Reading a nanobody interface with the phosphocarrier protein HPr

The target was the phosphocarrier protein HPr from Bacillaceae, a member of a family known for relaying phosphate during bacterial sugar uptake. The site was a largely helical surface with adjoining loops, and the binder was a nanobody of 116 residues.

Target sequence: MIKKQFIVNKETGFARPAILLVSLAHPFASDIFLECRGKRINLKHSPKSIMDIMDLEIKPGTEIYLKAIGADEVQAIEMIKDSLIKNDYVQ

Starting nanobody: QVQLQESGGGLVQAGGSLRLSCVASGRMSSDHITVWFRQAPGKERKFVAAIEDESTYYAESVKGRFTISRDNAKNTVHLQMNSLKPEDTAVYYCHSVDTVLLEFYWGKGTQVTVSS

In silico complex, binder last:
Amino acid sequence: MIKKQFIVNKETGFARPAILLVSLAHPFASDIFLECRGKRINLKHSPKSIMDIMDLEIKPGTEIYLKAIGADEVQAIEMIKDSLIKNDYVQ
Amino acid sequence: QVQLQESGGGLVQAGGSLRLSCVASGRMSSDHITVWFRQAPGKERKFVAAIEDESTYYAESVKGRFTISRDNAKNTVHLQMNSLKPEDTAVYYCHSVDTVLLEFYWGKGTQVTVSS
């Protein structure tokens, strides 16, 4: 199990980051979760996952956590982390 | 629904090489994230490799043996597989995401069989 904390960077809603997260989680065998404000969302239940993330109303400065559990958990967290940073979605 | 076309699979002896290709029916660019994963019969799928722009990612089991690359001129992503082992036997799938248009592309898979 790997869990990483991120601080959200952009303010224009969280729709594009939510879609990116769900899409990147899909190919991995690991269970991958977004955790925020005590809520945990399984990223592999699209399109429900995207709606659930949007309902969190994530704002700049919000703490989020990505958690992965499975055989490819390290690769999943590293690739998702790099994508979030590259797209300037997190600090 | 848009689909990816995988090719380059086949039967090869252990220690051999294969080069897989993944071609989208539409345009594929550096804004696409392309992921190879594989699935053996009765097993869960496993991540193999991914490419995003110039960044590459590999499963530990294939690091140093497999190389993912993108040919933008041909709208193609390749997976070069060297030093193949019997445990690499699986159907290999590509999945691509256009991060600008938020479009998803799926392949039907190509069989790779590595014999001892």

Nothing was tested at the bench; every structure and every effect on binding was predicted by a model. Residues are numbered sequentially along each chain, not by an antibody scheme.

On the target, the site combined hydrophobic residues (Ile19, Leu20, Leu24, Pro27, Phe28, Met79) with polar and charged ones (Arg16, Ser23, His26, Gln75, Glu78, Asp82, Ser83, Lys86, Asn87). The starting nanobody met it with all three CDR loops and part of its framework. Each design made one swap in the working design, the best so far, and was compared with it.

The predicted binding call for Tyr58Gln was a loss. The binder's Tyr58, in CDR2, had only grazed the target's Gln75, yet with glutamine the nanobody could not be placed confidently. So faint a contact did not explain the result, though the ring may have supported the nanobody's own structure.

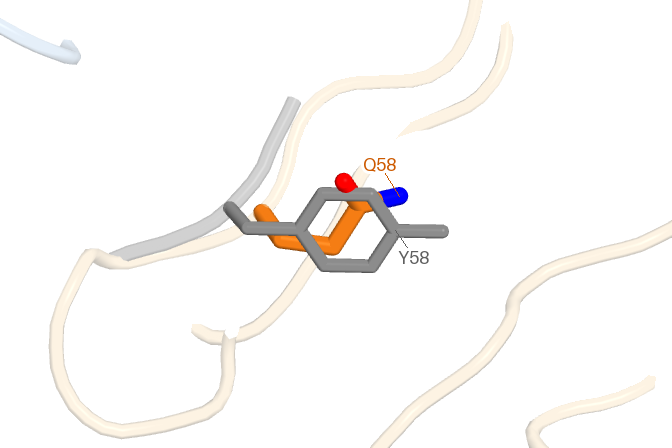
Tyr58Gln, with no target residue near enough to draw; close-ups show the old side chain in gray, the new in orange and target residues in blue. Here and below, any dashes link polar atoms that lie close in one sampled model; the text goes by what most predictions agree on, which may be fewer bonds.

With Thr99Val introduced into CDR3, binding was expected to stay about the same. Threonine had brushed the target's Arg16 and Leu20, and the similarly sized valine brushed these along with Asn87 and Tyr89. Small packing gains and losses elsewhere may have cancelled out. Threonine stayed.

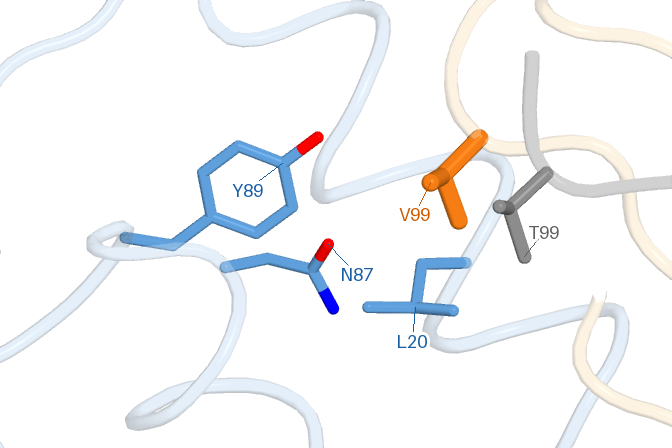
Thr99Val beside the target's Leu20, Asn87 and Tyr89.

Following Tyr57Met, the modelled complex was less stable. The CDR2 tyrosine had rested on the target's Met79, and its replacement left the binding pose uncertain. A flexible methionine, though hydrophobic, was probably a poor substitute for a broad, rigid ring.

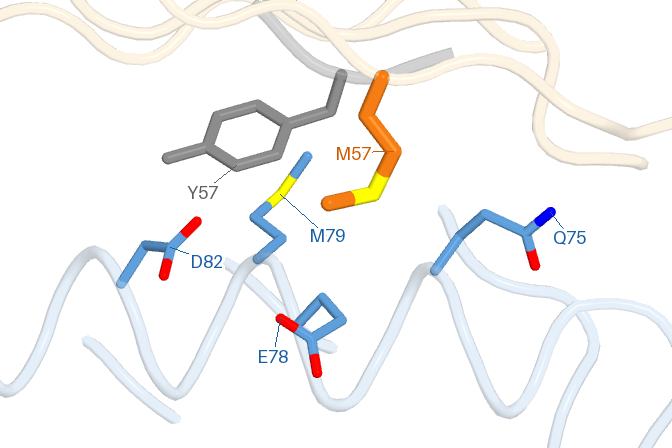
Tyr57Met with the target's Gln75, Glu78, Met79 and Asp82.

When Ile33Lys was introduced, the prediction was looser binding. Ile33, in CDR1, had packed against the target's Leu24, whereas the lysine version had no reliable placement. A long, charged side chain was likely a poor match for a spot suited to a compact hydrocarbon.

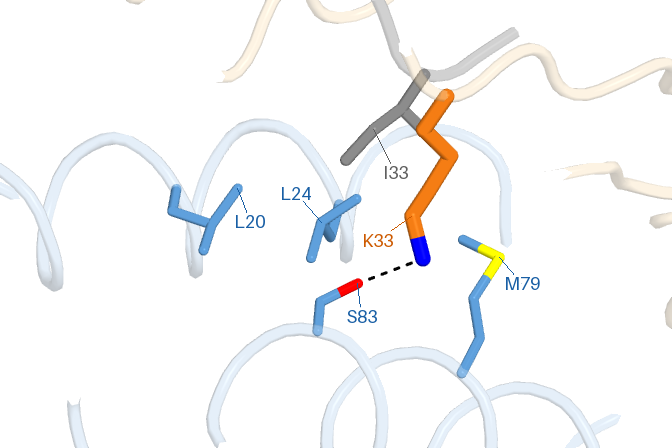
Ile33Lys among the target's Leu20, Leu24, Met79 and Ser83.

Following Leu102Tyr, the nanobody was predicted to bind less tightly. The CDR3 leucine had lain against the target's Arg16 and Ile19, and with tyrosine no dependable pose emerged. The swap added both a ring and a hydroxyl, so this design alone could not say which was unwelcome.

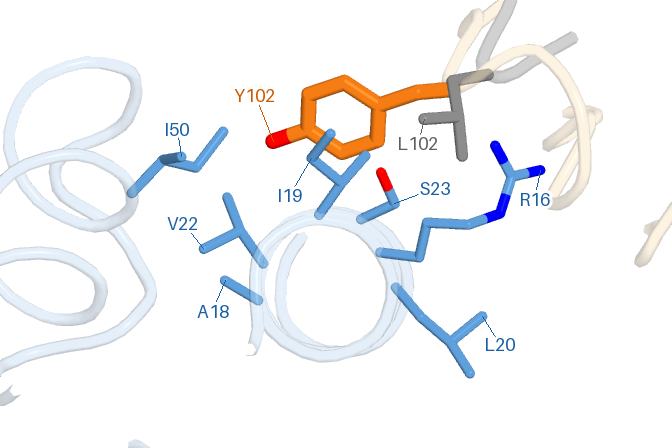
Leu102Tyr, laid onto the earlier design's pose, near target residues including Arg16, Ile19, Leu20 and Ser23.

The computed call for Glu52Gln was a gain. In CDR2, glutamate and glutamine alike hydrogen-bonded to the target's Ser83 and packed against Ser83 and Lys86. With the contacts unchanged, charge was the likely difference: the amide kept the bond without holding a negative charge near the target's Asp82. This became the working design.

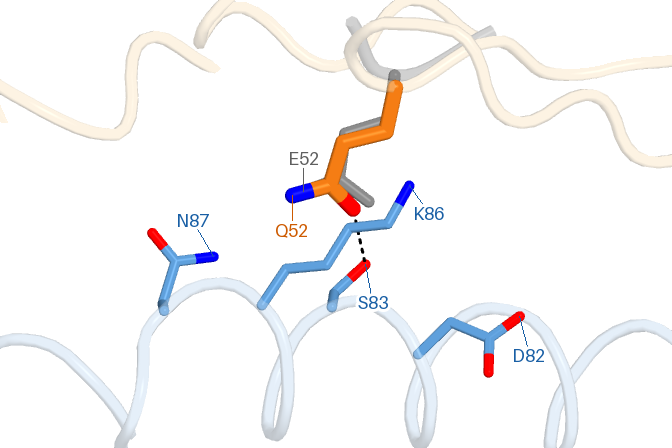
Glu52Gln with the target's Asp82, Ser83, Lys86 and Asn87.

With Ser55Lys added, binding was expected to improve. The CDR2 serine had made no lasting contact, but lysine reached the target's Glu78 and Asp82, forming salt bridges and packing against Asp82. The binder's Phe104 also settled onto the target's Ile19. A long, positive side chain plausibly suited this acidic patch, and Lys55 joined Gln52 in the working design.

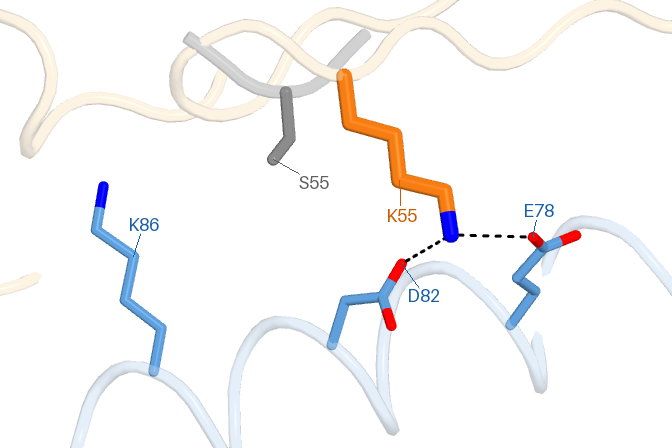
Ser55Lys with the target's Glu78, Asp82 and Lys86.

Following Asp31Gly, the computed complex was about equally stable. The CDR1 aspartate had been only in fleeting touch with the target's Lys86, and glycine made no persistent contact, so there was apparently little to lose. The swap was not kept.

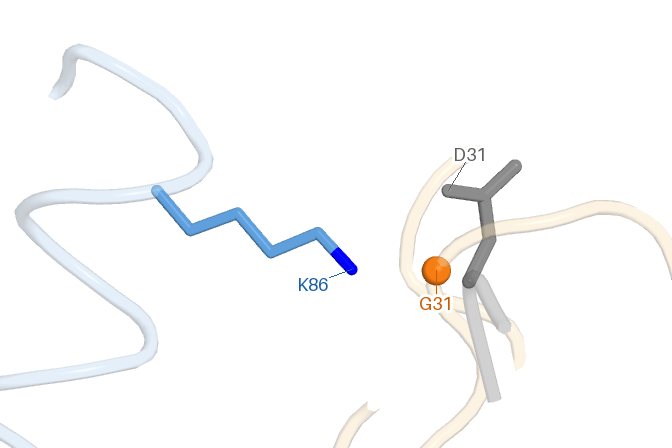
Asp31Gly near the target's Lys86.

When Ser30Phe was introduced, the model showed roughly steady binding. The backbone of Ser30, also in CDR1, had hydrogen-bonded to the target's Lys86. Phenylalanine lost that bond and found no regular partner, suggesting that the bond mattered little. Serine remained.

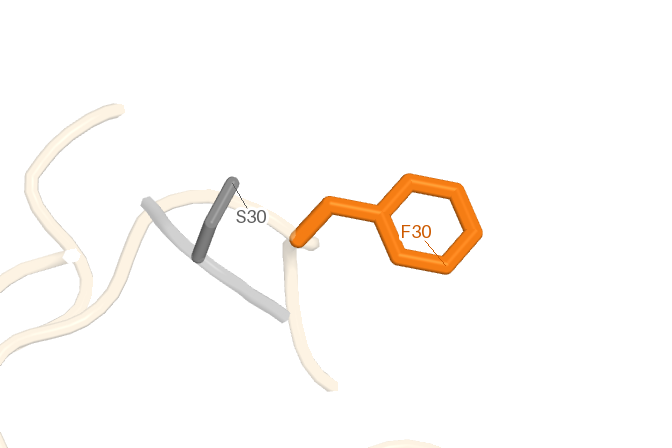
Ser30Phe, with the old binder laid onto the new pose and no target residue close enough to draw.

Following Leu101Ile, the nanobody was expected to bind about as tightly as the working design. Both isomers merely skimmed the target's Arg16 from CDR3, so moving the branch point probably changed little at the interface. Leucine was retained.

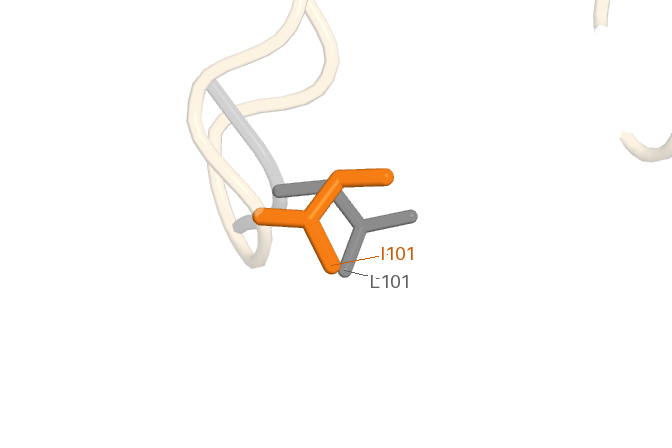
Leu101Ile, with no target residue within drawing range.

The predicted call for Leu102Phe was a gain. Like leucine, phenylalanine packed against the target's Arg16 and Ile19, but its flat ring presumably covered the arginine's side chain and the neighbouring hydrocarbon better. A ring was therefore acceptable here, which cast suspicion on the hydroxyl in the earlier tyrosine design. Phe102 was carried forward.

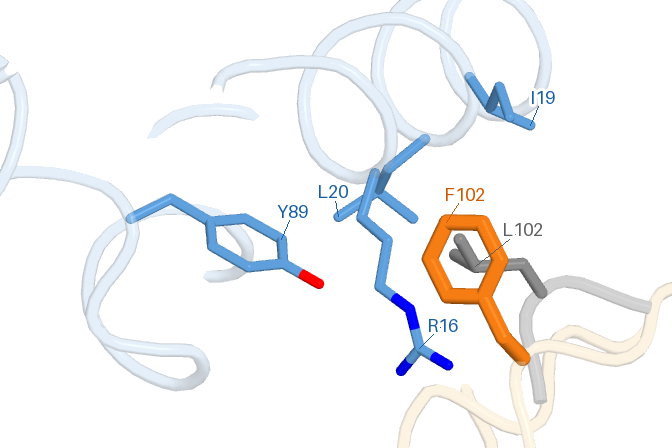
Leu102Phe with the target's Arg16, Ile19, Leu20 and Tyr89.

With Thr99Ile introduced, binding was predicted to weaken. In the working design, Thr99 now hydrogen-bonded to the target's Asn87 as well as packing against it. Isoleucine kept the packing but could not make the bond, and a new contact between the binder's Phe47 and the target's Asp72 did not compensate. Valine may have been tolerated earlier because it was smaller, or because there was then no such bond to lose.

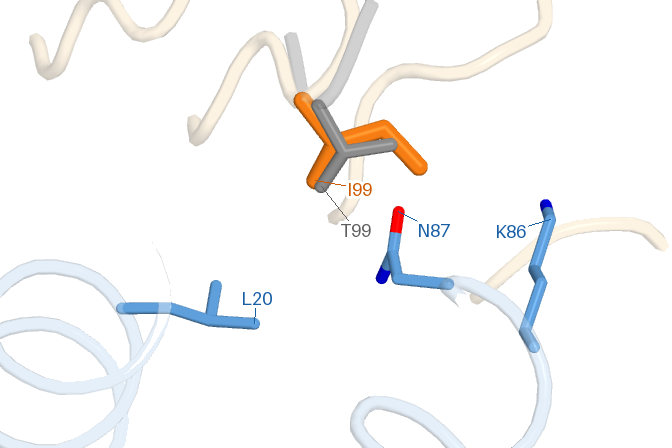
Thr99Ile with the target's Leu20, Lys86 and Asn87.

Following Val35Ala, the modelled complex was less stable. The CDR1 valine had packed against the target's Pro27 and Met79, and alanine held on to neither. The framework's Arg45 also lost its hydrogen bond and packing with the target's His26. Some contacts appeared elsewhere, including a salt bridge from the binder's Asp31 to the target's Lys86, but they apparently could not offset the gap in the hydrophobic packing.

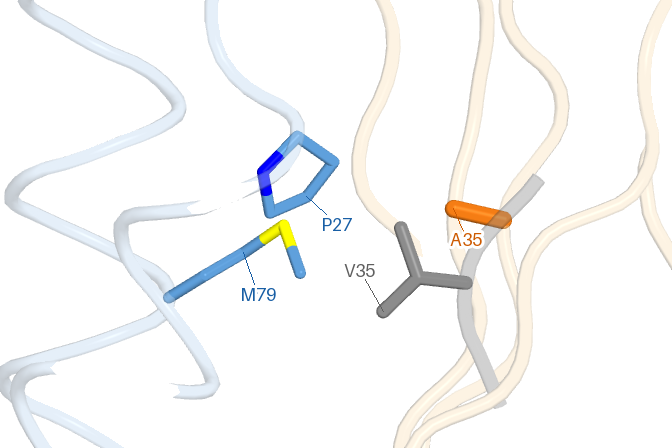
Val35Ala with the target's Pro27 and Met79.

When Glu103Arg was introduced, the prediction was tighter binding. Neither side chain at this CDR3 position made sustained contact with the target. Elsewhere, the binder's Asp31 gained a salt bridge to Lys86, and its Phe47 and Thr99 packed on Asp72 and Leu20, respectively. Its Gln52 and Tyr57 lost packing on the target's Lys86 and Asp82. The benefit was presumably indirect, through loop shape or overall charge, and the contacts did not settle which. Arg103 entered the working design.

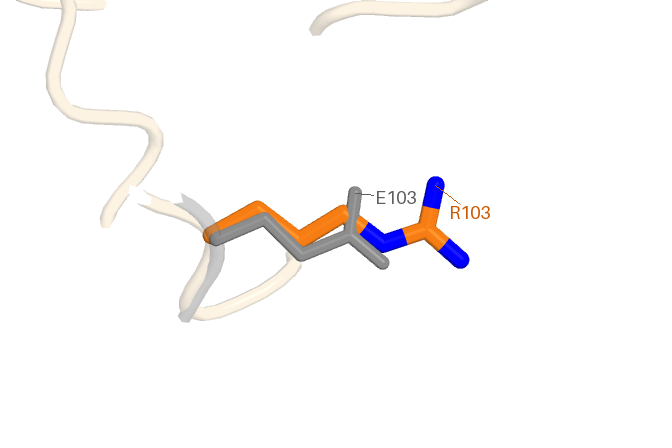
Glu103Arg, with no target residue near enough to show.

Following Ile33Trp, the nanobody was predicted to bind far less tightly. Tryptophan gave up the target's Leu24, instead packing against Met79 and Asp82 and hydrogen-bonding to Ser83. Meanwhile the binder's Arg45 lost its hold on the target's His26, suggesting that the bulky ring had shifted the nanobody. Together with the lysine result, this pointed to a position that preferred something compact and nonpolar.

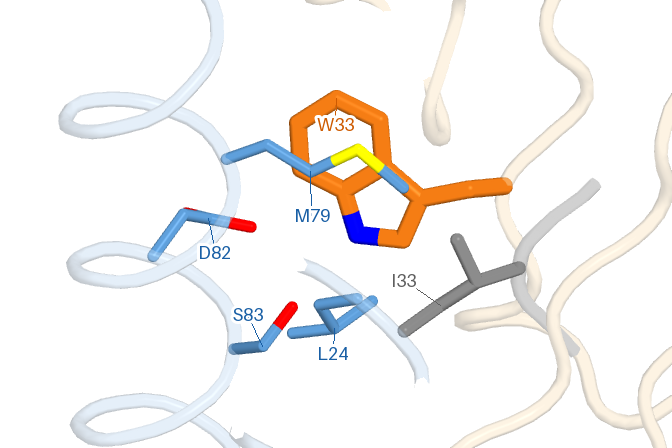
Ile33Trp with the target's Leu24, Met79, Asp82 and Ser83.

The computed call for Asp53Thr was essentially no change. The CDR2 aspartate had packed against the target's Lys86 and formed a salt bridge with it, while threonine hardly reached it. Exposed salt bridges often contribute little because water competes for both partners, which may have applied here. Aspartate stayed.

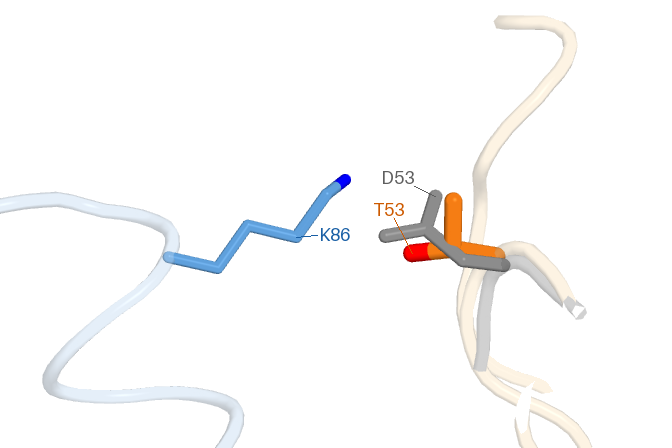
Asp53Thr beside the target's Lys86.

With His95Tyr introduced, binding was expected to weaken sharply. His95, at the base of CDR3, had hydrogen-bonded to the target's Ser23. Tyrosine bonded to that residue's backbone and packed against Ser23, His26 and Pro27, and some new packing appeared elsewhere. However, the binder's Phe47 lost its backbone hydrogen bond with the target's Pro27, and its Thr99 lost both the Asn87 bond and the Leu20 packing. The larger ring probably made room for itself at the expense of the wider fit.

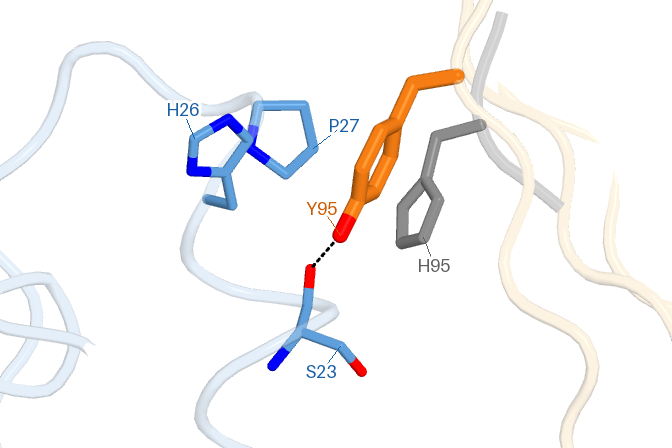
His95Tyr with the target's Ser23, His26 and Pro27.

Following Phe102Tyr, the modelled complex was much less stable. Tyrosine still lay against the target's Arg16, but exchanged Ile19 for packing and a hydrogen bond with Tyr89. The binder's Thr99 also came away from the target's Leu20. Only a hydroxyl had been added, and it seemed to draw the ring off its hydrophobic seat, consistent with tyrosine's earlier showing at this position.

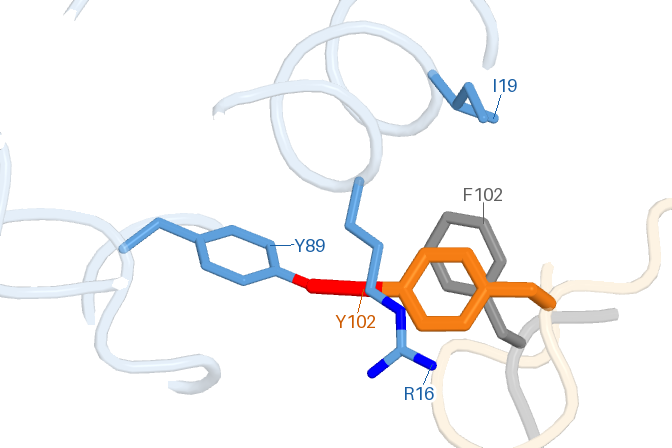
Phe102Tyr with the target's Arg16, Ile19 and Tyr89.

The best design overall carried Glu52Gln + Ser55Lys + Leu102Phe + Glu103Arg. It was predicted to bind far better than the starting nanobody, with a confidently modelled interface.

Its sequence: QVQLQESGGGLVQAGGSLRLSCVASGRMSSDHITVWFRQAPGKERKFVAAIQDEKTYYAESVKGRFTISRDNAKNTVHLQMNSLKPEDTAVYYCHSVDTVLFRFYWGKGTQVTVSS

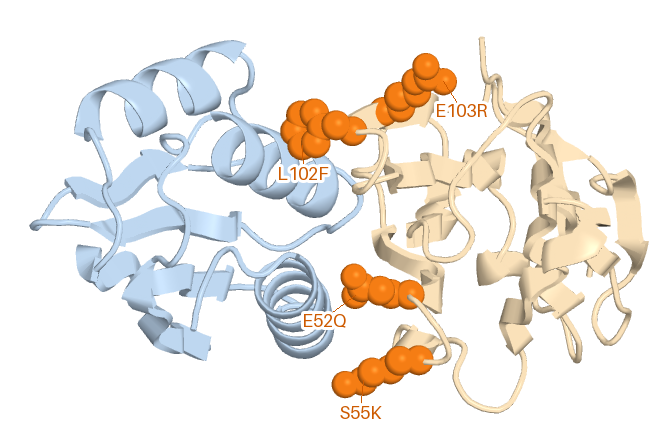
The whole final complex, with the target in pale blue, the binder in pale orange and the side chains that differ from the start as orange spheres.

On this target, the predictions favored closely fitted nonpolar packing: the binder's Ile33 on the target's Leu24, Val35 on Pro27 and Met79, the Tyr57 ring on Met79, and Phe102 on Arg16 and Ile19. The binder's Phe37, Arg45, Phe47 and Trp106 lay around the target's His26 to Phe28, and its Phe104 on Ile19 and Ser23, though none of these was varied.

Among polar contacts, the predictions favored a neutral amide at binder position 52 for the target's Ser83, a positive charge at 55 for Asp82, histidine at 95 for Ser23 and threonine at 99 for Asn87. They also preferred Tyr58 and Arg103, for reasons the contacts left open, and were indifferent to the swaps tried at 30, 31, 53 and 101. They argued against charge or bulk at 33, a smaller residue at 35, loss of the ring at 57, larger side chains at 95 and 99, and a ring hydroxyl at 102, even where a swap brought new contacts of its own.